The target is the EIIB component of a phosphotransferase system (PTS) transporter from Lactococcus, and the binder is a nanobody.

Target sequence: MLQIGLFCTTSLSGTILIGLLKEKIKDFEKEIKVMSFPLSEVLMVGKDCDCILLSPQARFNYQKIKKEFSDEKLIMIPAEDFVSDDVSRIAEAIKAKLK

Starting nanobody: QVQLQESGGGLVQPGGSLRLSCAASGTTVGENFMGWYRQAPGKERELVASIFHNGRIAYAESVEGRFTISRDNVKNTLYLQMNSLKPEDTAMYYCRDAYTNSWGQGTQVTVSS

The site on the target spans the strand residues Gln3, Lys33, Met35, Ser36 and Phe37, the helical residues Lys22, Glu41, Met44, Val45, Lys47 and Asp48, and Met1 in a loop. Numbering runs sequentially along each chain and follows no antibody scheme. All structures are models, and all effects on binding are predicted from them, not measured. Every substitution is made in the binder, on the running best.

## Trial 1: Phe52Met and Arg96Ile

With Phe52Met and Arg96Ile, predicted affinity decreases relative to the starting design. Before the change, Phe52 in CDR2 rests against target Gln3, Val45 and Asp48, and Arg96 in CDR3 hydrogen-bonds to the backbone of target Ser36. Isoleucine's side chain cannot make that bond. The variant has no reliable modelled position on the target, so its contacts are unknown and neither substitution can be singled out. The starting design remains the running best.

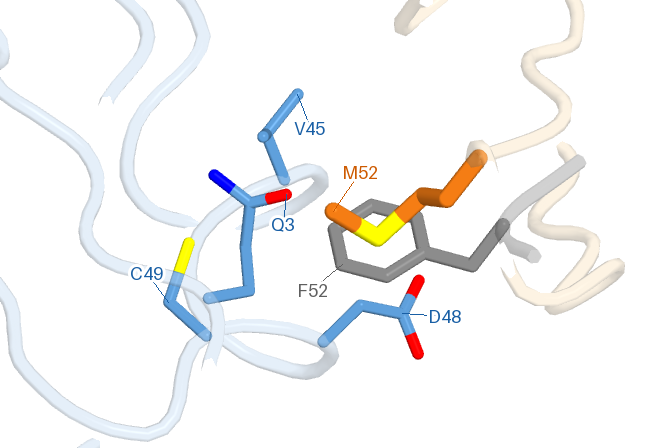
Phe52Met near target Gln3, Val45, Asp48 and Cys49, with the old side chain gray, the new one orange and target residues blue. Dashes in these pictures mark polar contacts in a single prediction; the text follows the consensus of the predictions, so the two can differ.

## Trial 2: Arg56Lys and Tyr99Glu

Under Arg56Lys and Tyr99Glu, computed affinity hardly moves. In CDR2, Lys56 keeps the arginine's salt bridge to target Asp48 but loses its packing there. In CDR3, Tyr99 lies against target Lys33 and Met35; Glu99 gives up Met35, adds a salt bridge to Lys33 and makes a backbone hydrogen bond with target Lys22. Binder Arg96 and Ala98 also gain hydrogen bonds to target Ser36, and binder Asn101 to target Ser11. The polar gains may offset the lost packing. The running best is unchanged.

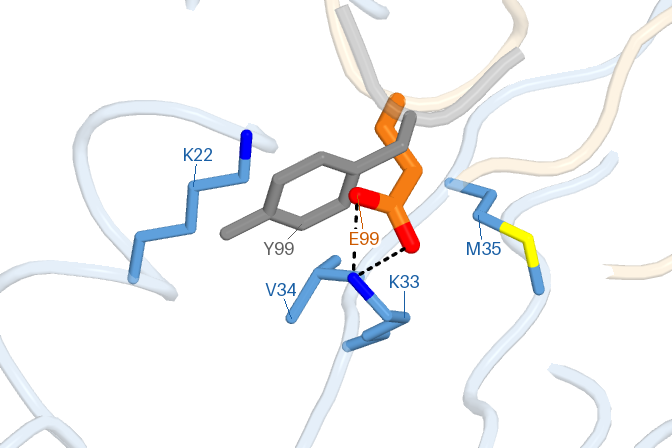
Tyr99Glu with target Lys22, Lys33, Val34 and Met35.

## Trial 3: Phe33Leu

For Phe33Leu, the prediction is poorer binding. Phe33, in CDR1, sits against a hydrophobic patch formed by target Met35, Phe37 and Val45. Leucine is also hydrophobic, but it is smaller and lacks the flat ring, so it probably covers the patch less well. The variant cannot be placed on the target with confidence, and Phe33 stays.

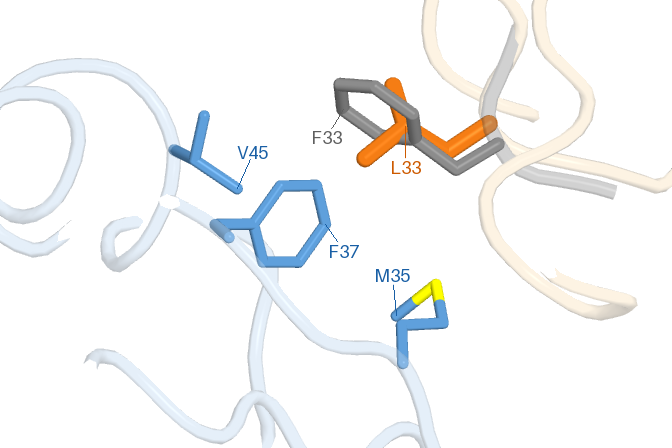
Phe33Leu beside target Met35, Phe37 and Val45.

## Trial 4: Phe33Ile and Phe52Val

The pair Phe33Ile and Phe52Val is predicted to underperform the running best. Shorter, branched side chains replace both the ring on target Met35, Phe37 and Val45 and the ring on target Gln3, Val45 and Asp48. No dependable complex emerges. The preceding trial suggests that losing Phe33 could be enough, while the effect of Val52 is unresolved. The pair is dropped.

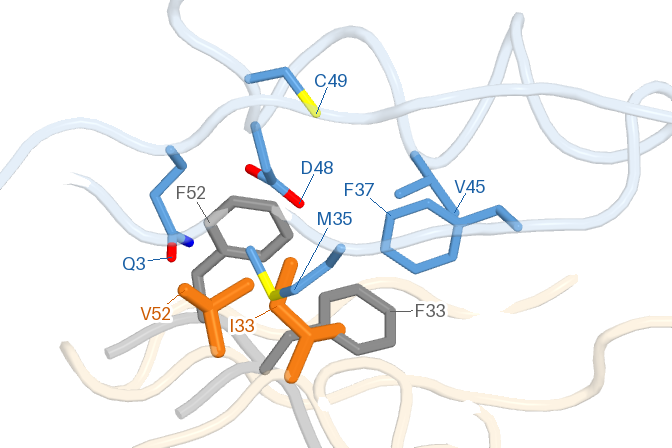
Phe33Ile and Phe52Val with target Gln3, Met35, Phe37, Val45, Asp48 and Cys49.

## Trial 5: Glu31Leu and Asn54Gly

On this prediction, Glu31Leu and Asn54Gly make binding stronger. Glu31 in CDR1 has a backbone hydrogen bond with target Lys33, whereas Leu31 makes no lasting contact. Position 54 in CDR2 has no stable contact as either residue.

The gains appear elsewhere. Binder Phe33 now reaches target Asp48, Leu47 makes a backbone hydrogen bond with target Glu41, and Arg56 bonds to the backbone of target Met44. Meanwhile, binder Asn32 and His53 lose their hydrogen bonds to target Lys33 and Gln3, respectively, and Phe52 leaves target Val45. The loops may be settling differently, though neither substitution can be credited alone. Both are carried forward.

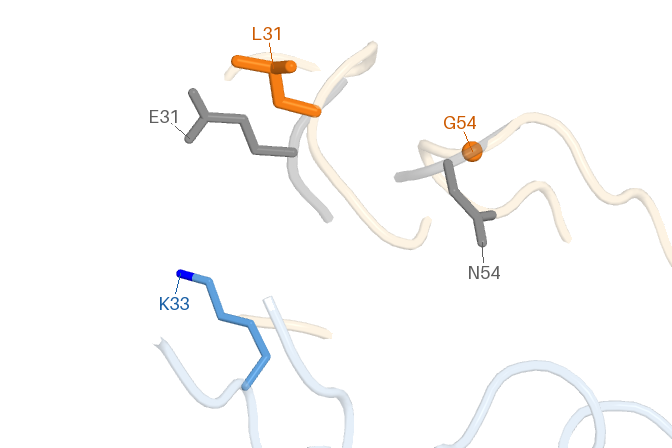
Glu31Leu and Asn54Gly, shown with target Lys33.

## Trial 6: Ser50Ile and Arg56Ser

If Ser50Ile and Arg56Ser are made, the running best is expected to remain much the better binder. Ser50 in CDR2 only grazes target Met44 and Val45. Arg56 bonds to the Met44 backbone, lies along target Lys47 and Asp48, and forms a salt bridge with Asp48. Serine has neither that reach nor that charge, and isoleucine may crowd position 50, but the model is too uncertain to show either effect. Neither is kept.

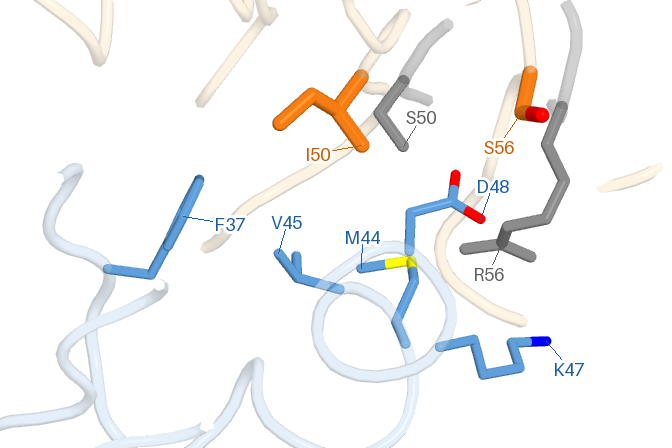
Ser50Ile and Arg56Ser near target Phe37, Met44, Val45, Lys47 and Asp48.

## Trial 7: Phe33Leu

With Phe33Leu on the design carrying Leu31 and Gly54, predicted affinity decreases sharply. The ring here touches target Asp48 as well as Met35, Phe37 and Val45, and the leucine variant again has no reliable binding position. The altered loops do not appear to relieve the dependence on Phe33, which stays.

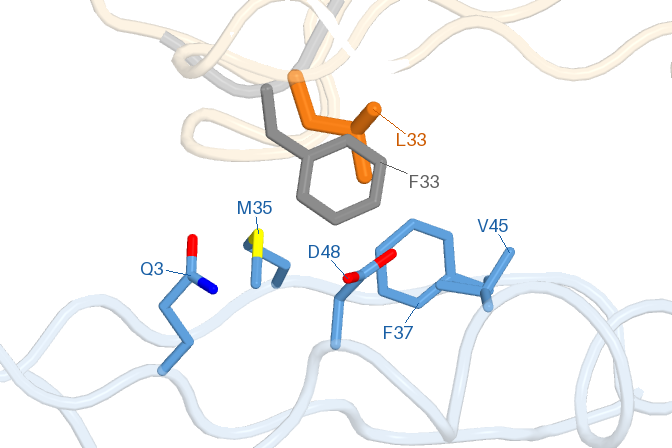
Phe33Leu among target Gln3, Met35, Phe37, Val45 and Asp48.

## Trial 8: Phe52Asn

Under Phe52Asn, computed affinity moves upward. Phe52 leans on target Gln3 and Asp48. Asn52 gives up Gln3 but stays against Asp48 and hydrogen-bonds to it, while binder Leu47 loses its backbone bond with target Glu41. This single substitution shows that the ring is dispensable. A smaller residue probably fits better beside the charged carboxylate, and the new bond may contribute. Asn52 joins the running best.

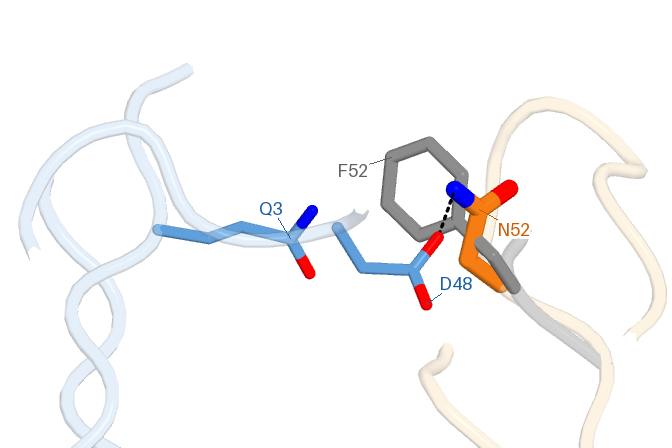
Phe52Asn next to target Gln3 and Asp48.

## Trial 9: Phe33Leu and Ser50Pro

For Phe33Leu with Ser50Pro, the prediction is much poorer binding. Leu33 keeps target Met35, Phe37 and Asp48 but loses Val45. Pro50 now presses on Val45, which the serine only brushes. Packing is also lost between binder His53 and target Met1, binder Arg56 and target Asp48, and binder Ala58 and target Met44. Proline's contact evidently does not make up for the looser interface, and the pair is dropped.

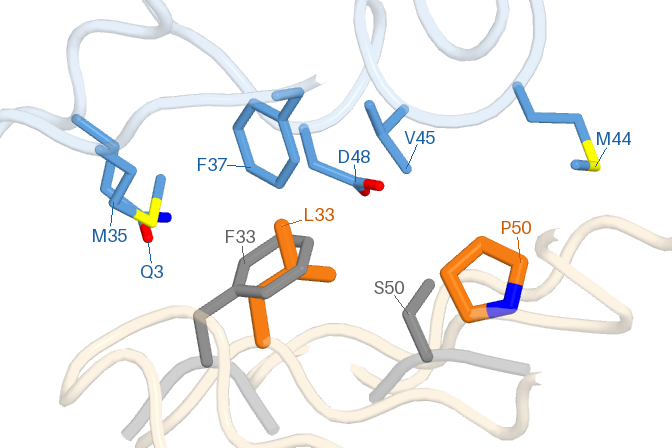
Phe33Leu and Ser50Pro with target Gln3, Met35, Phe37, Met44, Val45 and Asp48.

## Trial 10: Phe33Leu and Tyr99Thr

The pair Phe33Leu and Tyr99Thr is predicted to fall far short of the running best. By now Tyr99 spreads over target Met1, Gln3, Lys33 and Met35 and hydrogen-bonds to Gln3, a span that threonine is probably too short to cover. Both rings on Met35 are removed at once, and no trustworthy complex results. The cost of Thr99 cannot be separated from that of Leu33, and neither is kept.

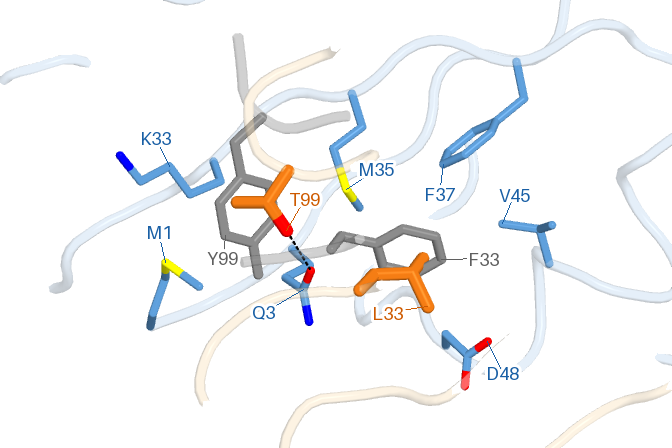
Phe33Leu and Tyr99Thr with target Met1, Gln3, Lys33, Met35, Phe37, Val45 and Asp48.

## Trial 11: Asn52Ile and Arg56Lys

On this prediction, Asn52Ile and Arg56Lys make binding much weaker. Both original residues engage target Asp48, Asn52 by a hydrogen bond and Arg56 by a salt bridge. Isoleucine brings branched, nonpolar bulk to that charge, while lysine stays positive. Lys56 is tolerated alongside Glu99 in trial 2, which casts some suspicion on Ile52, but the background differs and this variant's placement is uncertain. The running best stands.

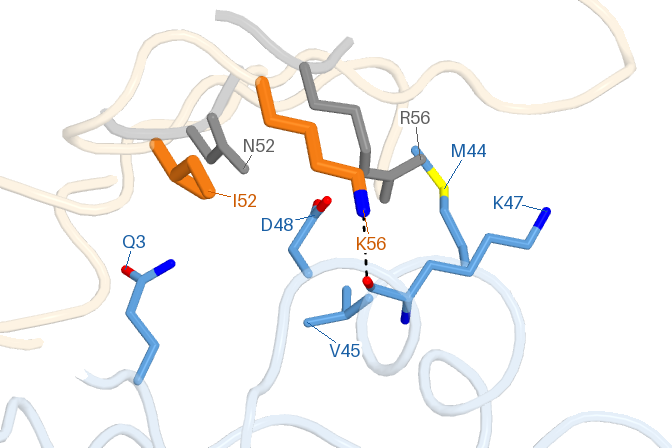
Asn52Ile and Arg56Lys near target Gln3, Met44, Val45, Lys47 and Asp48.

## Trial 12: Arg56Gln and Arg96Ala

If Arg56Gln and Arg96Ala are made, the running best is expected to stay far ahead. Neutral glutamine cannot form the salt bridge to target Asp48, and alanine's side chain cannot bond to the backbone of target Ser36. The variant has no convincing position on the target, and either loss could be responsible. Both arginines stay.

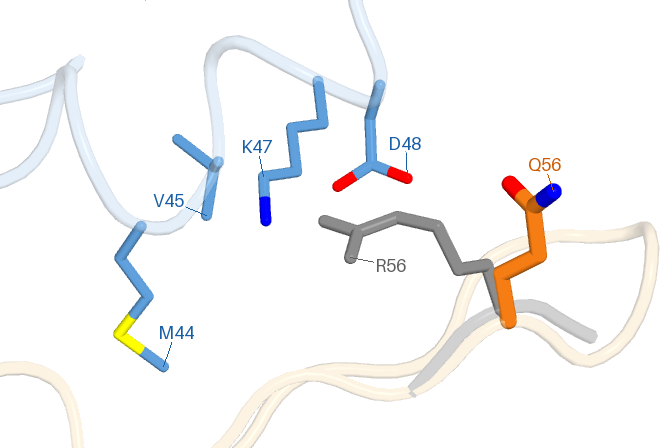
Arg56Gln, with the variant laid onto the earlier design's pose, beside target Met44, Val45, Lys47 and Asp48.

## Trial 13: Phe33Leu

With Phe33Leu alone on the Asn52 design, predicted affinity decreases steeply. Leu33 retains target Met35, Phe37 and Asp48 but no longer reaches Val45, consistent with poorer coverage of the hydrophobic patch. The result also shows that the large losses in trials 9 and 10 need not come from Pro50 or Thr99. Phe33 is retained.

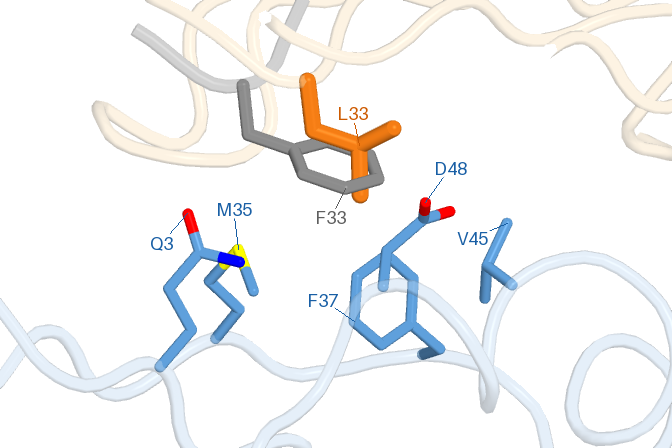
Phe33Leu in the Asn52 design, with target Gln3, Met35, Phe37, Val45 and Asp48.

## Trial 14: Asn52Gly and Ile57Thr

Under Asn52Gly and Ile57Thr, computed affinity rises. Gly52 gives up the asparagine's hydrogen bond and packing with target Asp48, leaving only a slight touch. Position 57 in CDR2 makes no persistent contact before or after. The contacts do not explain the gain, which could belong to either substitution. It does suggest that small size at position 52 matters more than the hydrogen bond. Both enter the running best.

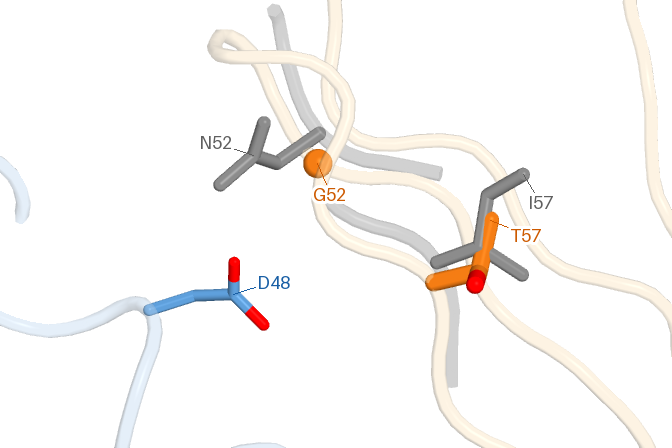
Asn52Gly and Ile57Thr, shown with target Asp48.

## Trial 15: Phe33Leu

For Phe33Leu on the design with Gly52 and Thr57, the prediction is poorer binding. This time leucine keeps the ring's partners, target Met35, Phe37, Val45 and Asp48, and binder Leu31 and Asn32 gain hydrogen bonds with target Lys33. However, binder Arg56 stops packing on Asp48, and Tyr99 loses target Met1 and its bond to target Gln3. Touching the same residues apparently does not reproduce the ring's fit, and Phe33 stays.

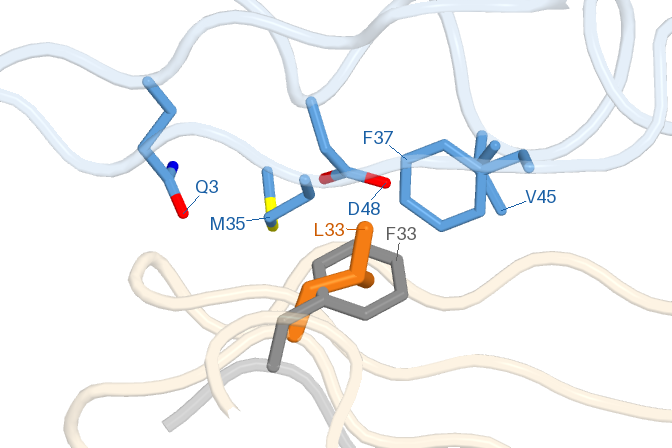
Phe33Leu in the Gly52 design, with target Gln3, Met35, Phe37, Val45 and Asp48.

## Trial 16: Phe33Leu and Asn101Asp

The pair Phe33Leu and Asn101Asp is predicted to trail the running best. Leu33 again touches target Met35, Phe37, Val45 and Asp48, and position 101 in CDR3 has no regular contact as either residue. The outcome resembles that of Leu33 alone, with no sign that the added negative charge compensates. Neither is carried forward.

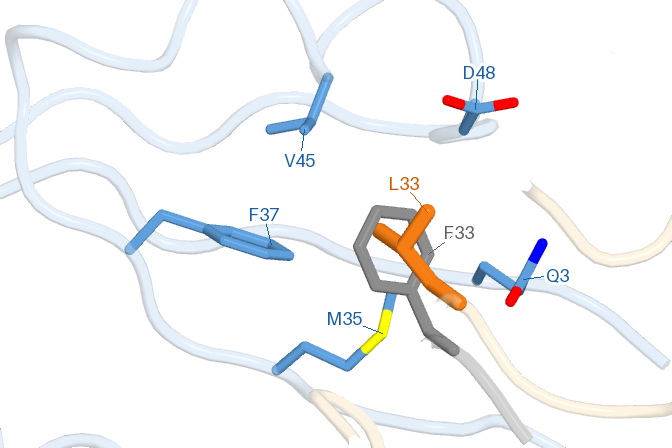
Phe33Leu against target Gln3, Met35, Phe37, Val45 and Asp48.

## Trial 17: Arg56Ile and Arg96Leu

On this prediction, Arg56Ile and Arg96Leu make binding far weaker. These nonpolar side chains cannot supply Arg56's salt bridge to target Asp48, its bond to the target Met44 backbone, or Arg96's bond to the target Ser36 backbone. The complex cannot be modelled reliably. Hydrophobic bulk seems no substitute for the polar interactions, although the two positions are again changed together. The running best stands.

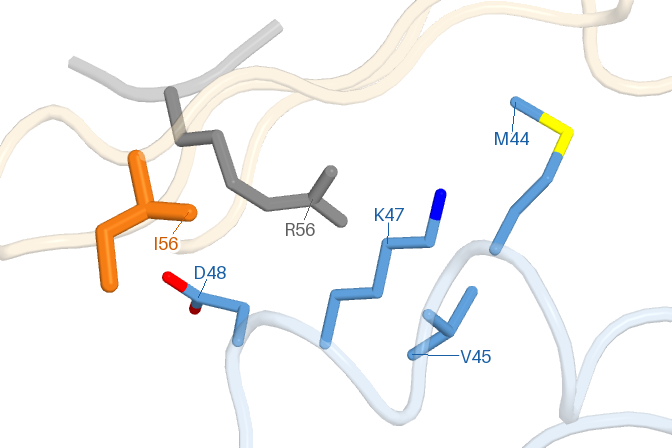
Arg56Ile near target Met44, Val45, Lys47 and Asp48.

## Trial 18: Phe33Gln and Ala58Gly

If Phe33Gln and Ala58Gly are made, the running best is expected to remain the better binder. Gln33 keeps target Met35, Phe37 and Asp48 and adds a hydrogen bond to Asp48, but loses Val45. In CDR2, Gly58 lacks the methyl group that Ala58 sets against target Met44, and binder Tyr99 also loses target Met1. The new bond probably does not repay the lost hydrophobic contact. The pair is dropped.

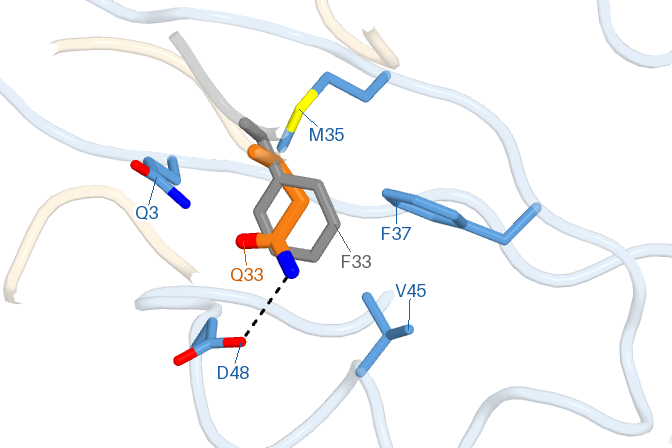
Phe33Gln with target Gln3, Met35, Phe37, Val45 and Asp48.

## Trial 19: Phe33Tyr and Tyr99Asn

With Phe33Tyr and Tyr99Asn, predicted affinity decreases greatly. Tyr33 preserves the ring's packing and adds a hydrogen bond to target Asp48. Asn99 abandons target Met1, Gln3, Lys33 and Met35, making only a backbone hydrogen bond with target Lys22. Binder Ala98 also leaves Met35, although it and Arg96 gain bonds to target Ser36, and Asn101 to target Thr15. Lost CDR3 packing is the likelier cause, but a penalty from the Tyr33 hydroxyl cannot be excluded. Neither is kept.

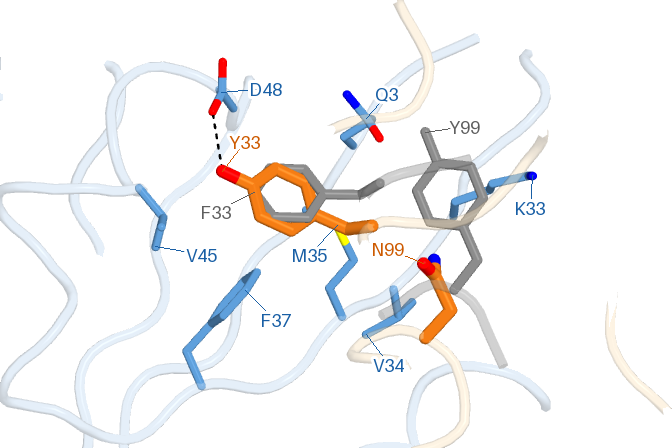
Phe33Tyr and Tyr99Asn with target Gln3, Lys33, Val34, Met35, Phe37, Val45 and Asp48.

## The final design and what the target favors

The best design overall comes from trial 14 and differs from the start by Glu31Leu, Phe52Gly, Asn54Gly and Ile57Thr. It is predicted to bind far better than the starting nanobody, and its interface is modelled with confidence.

Final nanobody: QVQLQESGGGLVQPGGSLRLSCAASGTTVGLNFMGWYRQAPGKERELVASIGHGGRTAYAESVEGRFTISRDNVKNTLYLQMNSLKPEDTAMYYCRDAYTNSWGQGTQVTVSS

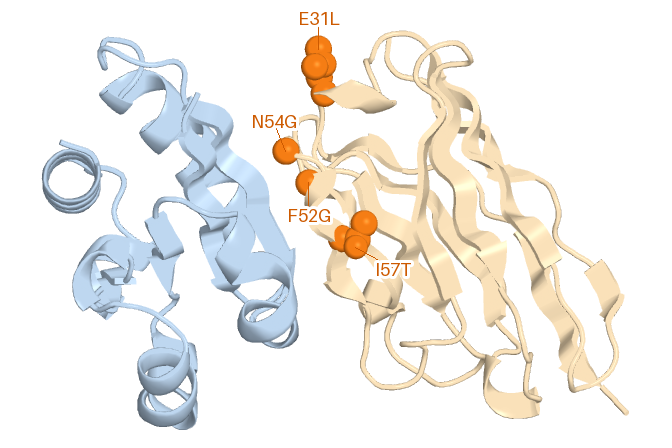
The final complex, with the target pale blue, the binder pale orange and the side chains that differ from the start as orange spheres.

The predictions most clearly favor phenylalanine at binder position 33, covering target Met35, Phe37 and Val45; even leucine lowers predicted affinity in every background. They also favor a long, positive side chain at 56 facing target Asp48, Arg96 reaching the target Ser36 backbone, and Tyr99 lying across target Met1, Gln3, Lys33 and Met35. Those preferences rest on paired substitutions, and Lys56 with Glu99 is about neutral in the starting design. Binder Ala58 on target Met44, Ala98 on target Met35 and Phe37, His53 on target Met1, and framework Tyr37 and Leu47 at target Glu41 complete the interface, though none is tested alone.

At binder position 52, beside target Asp48, the predictions favor a small residue such as glycine or asparagine. They weigh against hydrophobic bulk there, against removing the charge at 56, and against trading the packing of Phe33 or Tyr99 for extra hydrogen bonds alone.